# Fitting a nanobody to the arginines and strands of a PKD domain

Charged side chains and exposed backbone are well served by water, so a binder that covers them has to offer suitable partners in return. The site considered here, on a PKD domain-containing protein from Micrococcaceae, has both, alongside nonpolar proline and valine. The binder is a nanobody of 122 residues. Every structure and binding outcome below is a computational prediction, not a measurement.

Target sequence: MPVVTLADFRRLDIRPSTIESDTGGFGLIRAHTNFYATEEVQTLNTTMLDQDVAIQAIPVQWTWNYGDGSSPRTTSAPGGPQREFNEETPTSHAYQDTGTYPVSVTTAYRGQFSVNGGPWIAIPGTASVPSTPVEADIWRSEAKNVADDCAENPTGWACGDPFVDQ

Starting nanobody: QVQLQESGGGLVQAGGSLRLSCAASGNISSINSMGWYRQAPGKEREFVASIDRDGVTDYADSVKGRFTISRDNAKNTVYLQMNSLKPEDTAVYYCAVSSGDQWGRLSYIKYWGQGTQVTVSS

Backbone model:
């Protein structure tokens, strides 16, 4: 009877989560910049001891590094899009300074396997798979200066764009 | 950035023992899993052993039962106890840190040590 161990599972080519951003990584200091991850069960099929074995990697935990020295944040869900600007989500982050920051997520996958289409058998433990980082590009708003200009010239170039200084 | 410093290599007769050490420094809070690869002359680097923060170990089939990996989390150091050494264990042994906790492929390794030579004479 084939057995898939944690060591076998950690040797699989498990794909990392992909990081998504509502704004393509652009944000403002002290506002919540939102990131969320893909969530996908992956199935790999192989042969062990001349038997068909299906192995699933199931994402169960996401640990975020926001790239600014803050403590990592761990969630049990991948997050999702913001509904409105500056909404705090379980996976959003408020940066304190302007700059560019490498944001990454490490996804913990639990595993299970099935022999010849039989019942799923749990693999104890997890595999941790880090993402490729994405860039957070964090700017400073000067909305008061822009608002004064917009009151006097409402068609000015900055009146529809809150991101005019970084 | 993590720096890895190996020690403990040397020359030993077949059937003998050696203990390798690897001390990690730098951004050590990012380390989840550490281990060892080896490279014999004219061969590819091959996985030897790994250990994660919780003490879960893995071994290449060629060393199971002879080698033991252990970890001292307070010192950020891993050890490889190598018993019943054979001439085919002769290699440069590299300490390694995985980018996560996966092993087996060289592409999973984020940091490498400089290597320490182990030579087993017949």
């Amino acid at each position: 009877m084939p057995v898939v161990t944690l060591a076998d599972f950690r040797r699989l080519d498990i794909r990392p989560s992909t990081i998504e951003s509502d704004t393509g990584g652009f944000g403002l200091i002290r506002a919540h910049t939102n990131f969320y991850a893909t969530e996908e069960v992956q199935t790999l099929n192989t042969t062990m001891l001349d038997q068909d074995v299906a192995i699933q990697a199931i994402p169960v935990q996401w640990t975020w590094n926001y790239g600014d020295g803050s403590s990592p944040r761990t969630t049990s869900a991948p997050g999702g899009p913001q509904r409105e600007f500056n909404e705090e989500t379980p996976t959003s982050h408020a940066y304190q300074d302007t700059g560019t920051y490498p944001v990454s997520v490490t996804t913990a996958y639990r595993g299970q396997f099935s022999v010849n289409g039989g019942p799923w058998i749990a693999i104890p433990g997890t595999a941790s798979v880090p993402s490729t980082p994405v860039e957070a590009d964090i700017w400073r708003s000067e909305a008061k200066n822009v608002a004064d200009d917009c009151a006097e010239n409402p068609t000015g170039w900055a009146c529809g764009d809150p991101f005019v200084d970084q | 950035q993590v720096q890895l410093q190996e020690s403990g290599g040397g020359l030993v007769q077949a059937g003998g023992s050696l203990r390798l050490s690897c001390a990690a420094s730098g951004n050590i809070s990012s380390i989840n899993s550490m281990g060892w690869y080896r490279q014999a002359p004219g061969k590819e680097r091959e996985f030897v052993a790994s250990i994660d923060r919780d003490g879960v170990t893995d071994y290449a089939d060629s060393v199971k039962g002879r080698f033991t990996i252990s970890r001292d989390n307070a010192k950020n150091t891993v050890y490889l106890q190598m018993n019943s050494l054979k001439p085919e264990d002769t290699a440069v042994y590299y300490c390694a840190v995985s980018s996560g906790d996966q092993w087996g492929r060289l592409s999973y390794i984020k940091y490498w040590g400089q290597g320490t030579q182990v030579t087993v004479s017949s």

Numbering runs sequentially along each chain and follows no antibody scheme.

In the starting model, the binder's CDR2 residues Asp52 and Asp58 form salt bridges with Arg10 and Arg11, respectively, on a target helix. CDR3 reaches a target strand around Ser128 and a loop around Leu12 and Asp13, where the binder's Arg105 pairs with the aspartate. Each trial edits the running best, which begins as this design.

## CDR3 along the target strand

In this model, trial 1's Ser99→Ile appears to leave the binder much worse at binding the target. The CDR3 serine only grazes the target's Pro130, and with isoleucine no reliable binding pose emerges. A branched, nonpolar side chain may be a poor fit here.

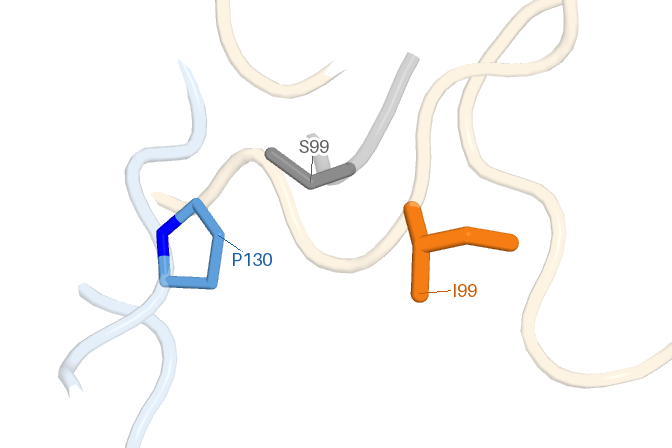
Ser99→Ile laid onto the earlier pose near target Pro130, with the old side chain gray, the new one orange and target residues blue. Each close-up shows one of several predicted models, with close polar atoms joined by dashes; the text counts only contacts that most of the models share.

In trial 2, the predicted interaction made by the Asp101→Leu variant loses a great deal of strength against the running best. The aspartate forms a salt bridge with the target's Arg10, packs against Arg10, Ala127 and Ser128, and hydrogen-bonds to the Ser128 backbone through both its side chain and its own backbone. Leucine offers neither charge nor side-chain hydrogen bonds, which plausibly explains why the variant finds no convincing pose.

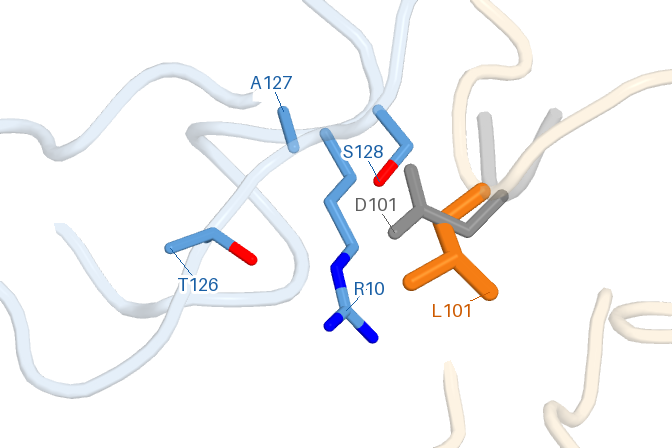
Asp101→Leu with target Arg10, Thr126, Ala127 and Ser128.

## CDR2 away from the target surface

Trial 3 puts Arg53→Ser on the binder, and predicted affinity falls sharply relative to the running best. This arginine has no consistent contact with the target, yet the model cannot place the serine variant with confidence. The contacts do not explain this result.

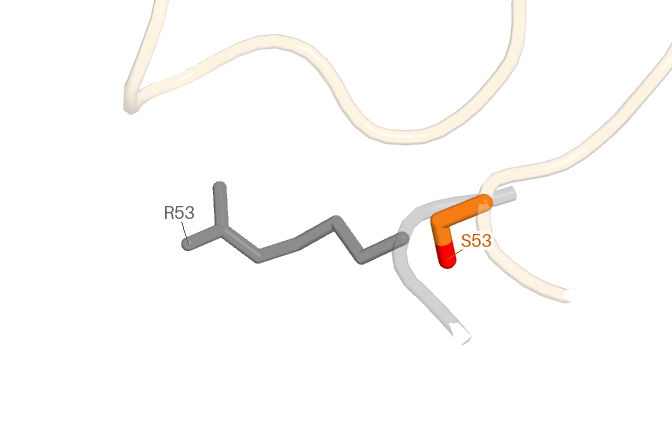
Arg53→Ser, with no target residue close enough to be drawn.

## CDR3 between the target's loop and strand

Trial 4's Tyr108→Ile is likely a major setback. The binder's tyrosine hydrogen-bonds to the backbone of the target's Leu12, whereas the isoleucine variant has no dependable pose. The ring, the hydroxyl and the reach all go at once, so this trial cannot say which matters.

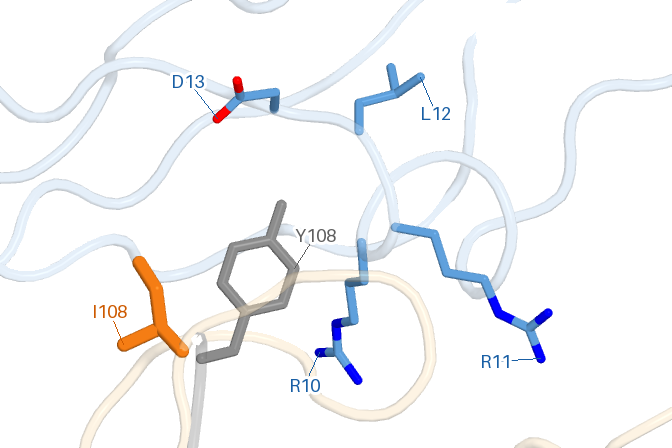
Tyr108→Ile laid onto the earlier pose, with target Arg10, Arg11, Leu12 and Asp13.

Gly100→Pro, in trial 5, appears to leave the modelled binder far worse at binding. The glycine brushes the target's Ser128 and Pro130, and with proline the docking becomes uncertain. Proline restricts the backbone, perhaps keeping neighboring binder residue Asp101 from lining up with the strand.

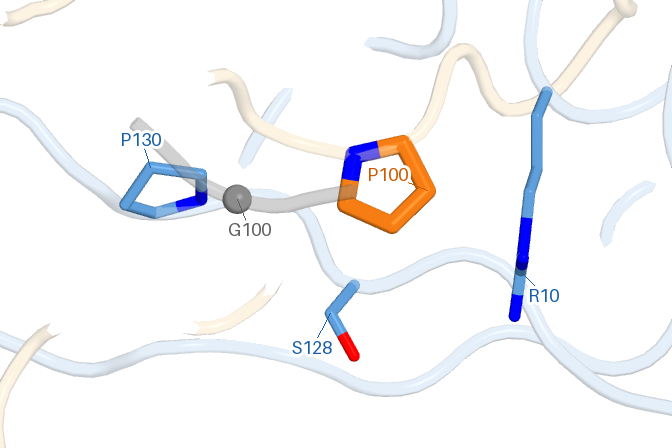
Gly100→Pro laid onto the earlier pose, with target Arg10, Ser128 and Pro130.

In trial 6, the Tyr108→Arg variant's computed interaction is much weaker than that of the running best. Arginine could in principle donate a hydrogen bond to the target's Leu12 backbone, as tyrosine does, but no trustworthy pose results. Length and a donor group seem insufficient here. The starting design is still the running best.

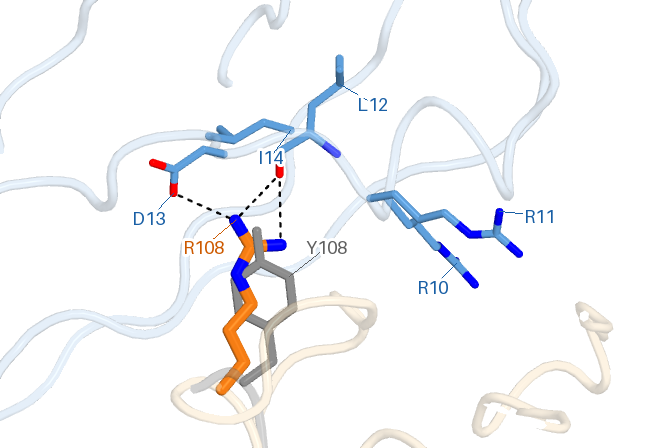
Tyr108→Arg with target Arg10, Arg11, Leu12, Asp13 and Ile14.

## CDR3 near the target's Pro130

With Lys110→Gln on the binder in trial 7, predicted affinity rises sharply, and the variant becomes the running best. The lysine has no lasting target contact, while glutamine lightly touches Pro130.

Other contacts shift too. The binder's Ser99 gains a hydrogen bond to the target's Thr106, and its Gln102 settles against Val129. Binder Gln102 and Tyr108 release the Leu12 backbone, Asp58 leaves the target's Ala7, and binder Lys64 approaches the similarly charged Arg11. One light touch hardly explains so large a gain, so the neutral side chain may be letting CDR3 seat differently.

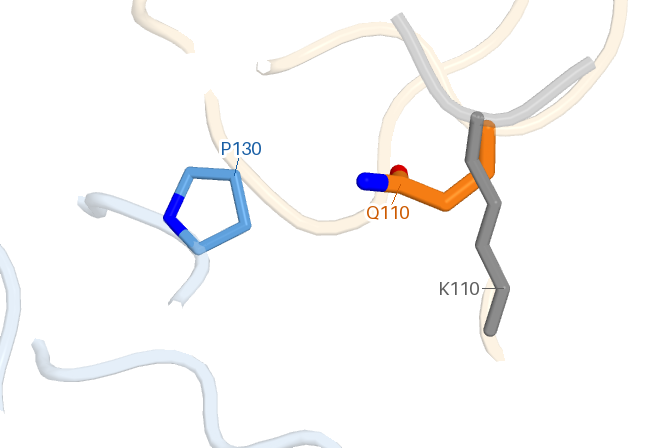
Lys110→Gln near target Pro130, with the old binder laid onto the new pose.

## Around the target's Arg11

Trial 8's Gly104→Tyr is likely an improvement, and it is carried forward with Gln110. The CDR3 glycine makes no steady contact, but tyrosine packs against the target's Arg11 and hydrogen-bonds to it. Aromatic rings pair well with arginine, and this contact apparently outweighs the loss of packing between binder Gln102 and target Arg10.

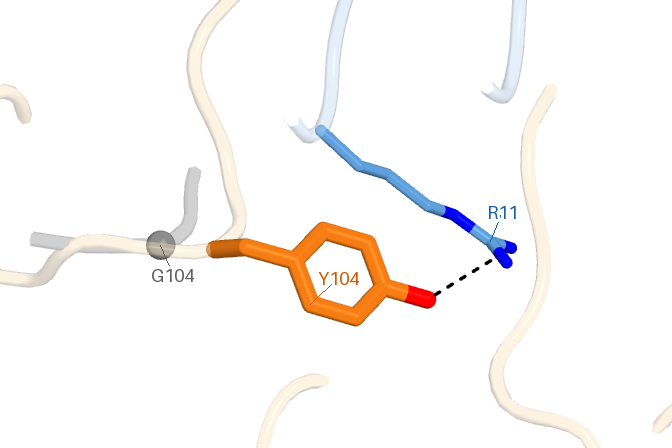
Gly104→Tyr with target Arg11.

In this model, trial 9's Asp58→Glu leaves the binder about as good at binding as before. The longer CDR2 acid keeps the salt bridge to the target's Arg11 and adds packing on Ala7, while binder Tyr59 loses a backbone hydrogen bond to Arg11. Either acid seems to serve, and the running best keeps aspartate.

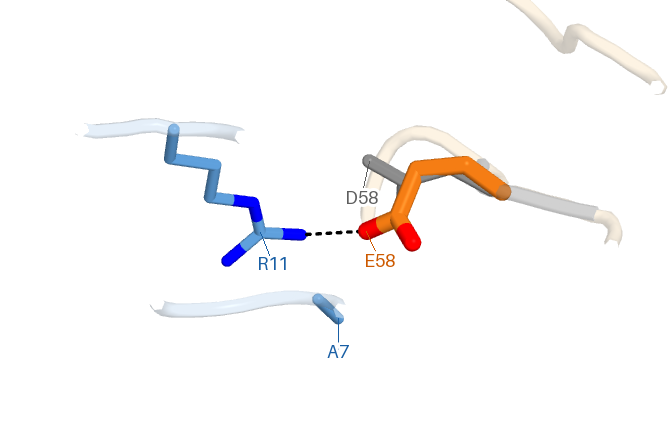
Asp58→Glu with target Ala7 and Arg11.

## The CDR3 side chains across the site

In trial 10, the predicted interaction of the Ser98→Trp variant loses considerable strength against the running best. Serine skims the target's Pro130, but tryptophan, for all its size, finds no stable contact. Binder Tyr104 trades its Arg11 hydrogen bond for contacts with the target's Leu12, Gln102 returns to Arg10, and Arg105 stops packing on Asp13. The bulky ring may be distorting CDR3 from its base.

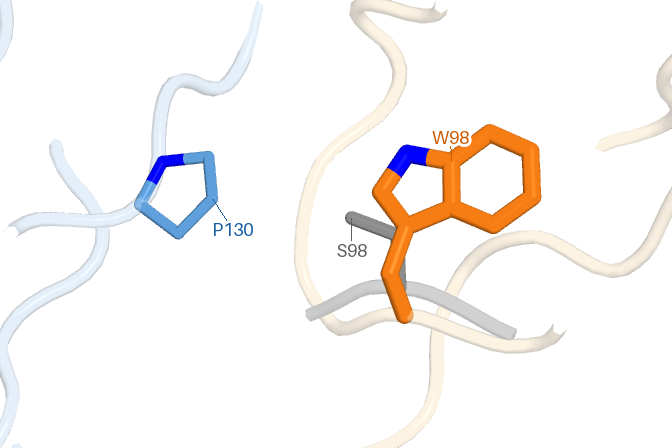
Ser98→Trp with target Pro130.

Trial 11 puts Tyr108→Phe on the binder, and computed affinity roughly matches the running best. In the current pose, the tyrosine hydrogen-bonds to the target's Ile14 backbone and lies against Pro16, Val129 and Pro130. Phenylalanine retains only the packing on Val129 and Pro130, and binder Arg105 loses its packing on Asp13. The ring on this nonpolar patch therefore seems more important than the hydroxyl. The edit is not kept.

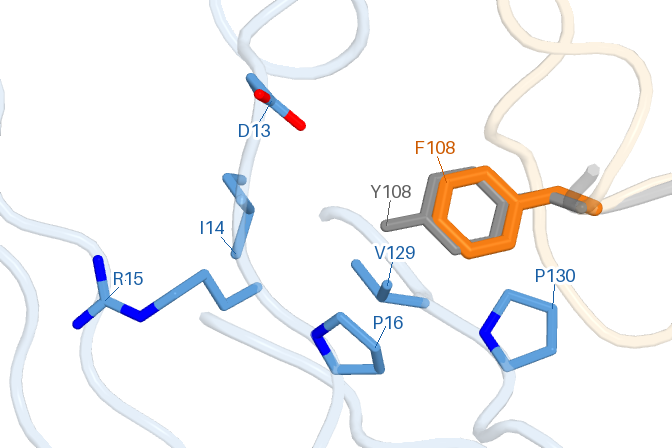
Tyr108→Phe with target Asp13, Ile14, Arg15, Pro16, Val129 and Pro130.

Tyr104→Phe, in trial 12, is likely a wash. Phenylalanine gives up the hydrogen bond to the target's Arg11 but still packs against it. This suggests that the earlier gain over glycine comes mainly from the ring. The running best keeps tyrosine.

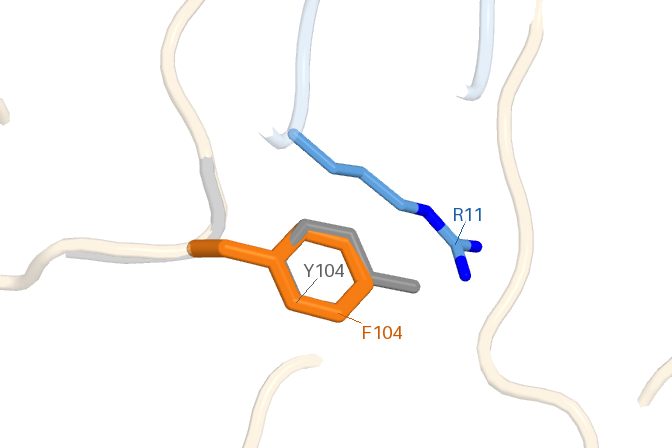
Tyr104→Phe with target Arg11.

Trial 13's Ser99→Asn appears to leave the modelled binder no better or worse at binding, and serine stays. Its hydrogen bond to the target's Thr106 gives way to glancing contacts with target Asn65, Ser104, Thr106 and Pro130, while Ser30 in the binder's CDR1 gains a hydrogen bond to Asn65. Small polar residues seem to suit position 99, although isoleucine was tested in an earlier design.

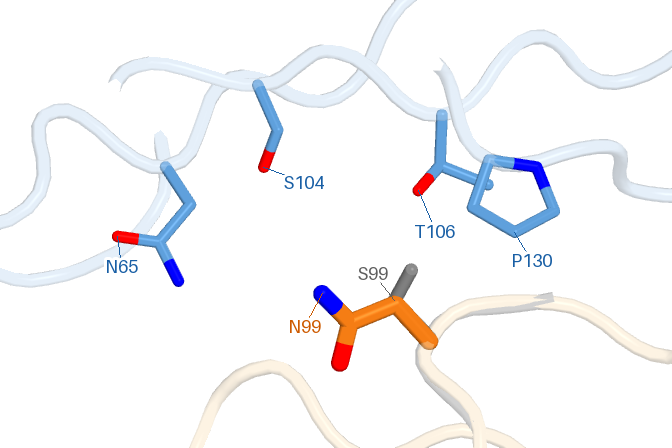
Ser99→Asn with target Asn65, Ser104, Thr106 and Pro130.

In trial 14, the predicted interaction made by the Tyr108→Glu variant loses strength against the running best. Glutamate still packs on the target's Pro130 but loses Pro16, Val129 and the Ile14 backbone, to which binder Arg105 now hydrogen-bonds instead. A carboxylate is probably poor cover for this nonpolar patch. Of the replacements tried at 108, only the aromatic one holds its ground.

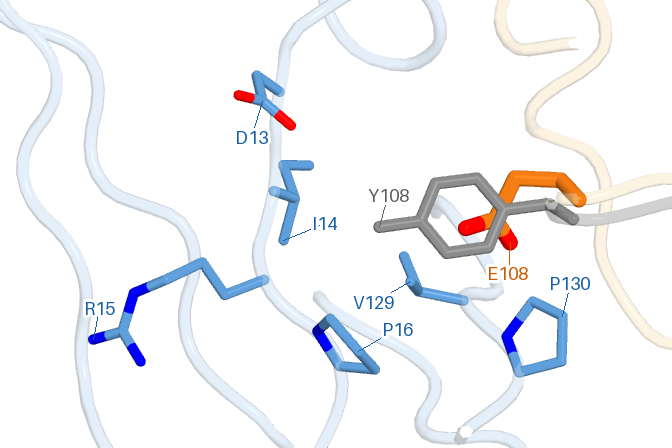
Tyr108→Glu with target Asp13, Ile14, Arg15, Pro16, Val129 and Pro130.

With Asp101→Glu on the binder in trial 15, predicted affinity drops steeply relative to the running best. Glutamate preserves the salt bridge to the target's Arg10 and the hydrogen bonds to Ser128, but no longer packs on Ala127. Binder Arg105 loses its packing on Asp13, while Ser99 and Gln102 gain contacts. These changes do not readily account for such a drop. Taken with the leucine result, it suggests that position 101 needs aspartate's short length as well as its charge.

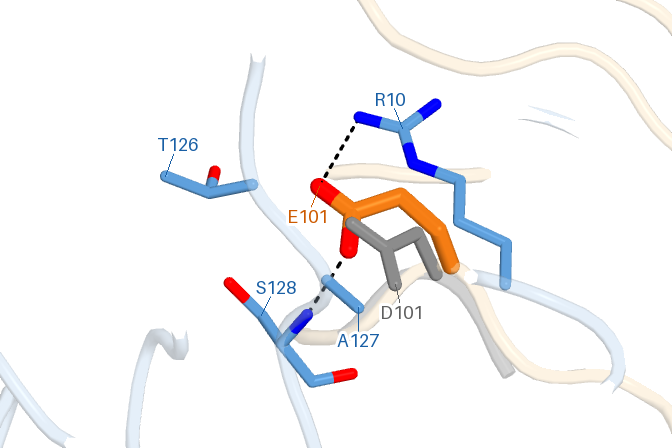
Asp101→Glu with target Arg10, Thr126, Ala127 and Ser128.

## What this target asks of a binder

The best design overall is Gly104→Tyr/Lys110→Gln. It has a confidently modelled interface and is predicted to bind far better than the starting nanobody.

Final nanobody: QVQLQESGGGLVQAGGSLRLSCAASGNISSINSMGWYRQAPGKEREFVASIDRDGVTDYADSVKGRFTISRDNAKNTVYLQMNSLKPEDTAVYYCAVSSGDQWYRLSYIQYWGQGTQVTVSS

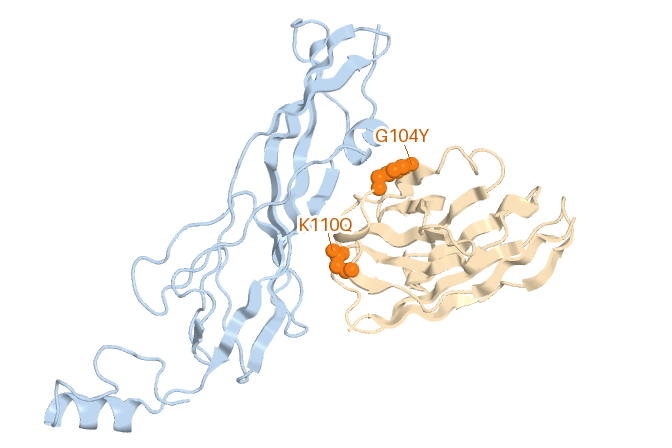
The final complex, with the target pale blue, the binder pale orange and the side chains that differ from the start as orange spheres.

The predictions favor acids facing the target's arginines. Binder position 101 prefers aspartate, linking Arg10 to the Ser128 backbone, while position 58 can meet Arg11 with either acid. The salt bridges from binder Asp52 to Arg10 and from binder Arg105 to Asp13 persist, though neither is tested directly.

They also favor aromatic rings at binder position 104, against Arg11, and at 108, over Val129 and Pro130, with the hydroxyl optional in each when removed singly. Neutral glutamine is preferred to lysine at 110, and a small polar residue suits 99.

In the binder, the models argue against tryptophan at 98, isoleucine at 99, proline at 100, leucine or glutamate at 101, and aliphatic or charged residues at 108. They also favor keeping Arg53, even though it makes no steady contact with the target.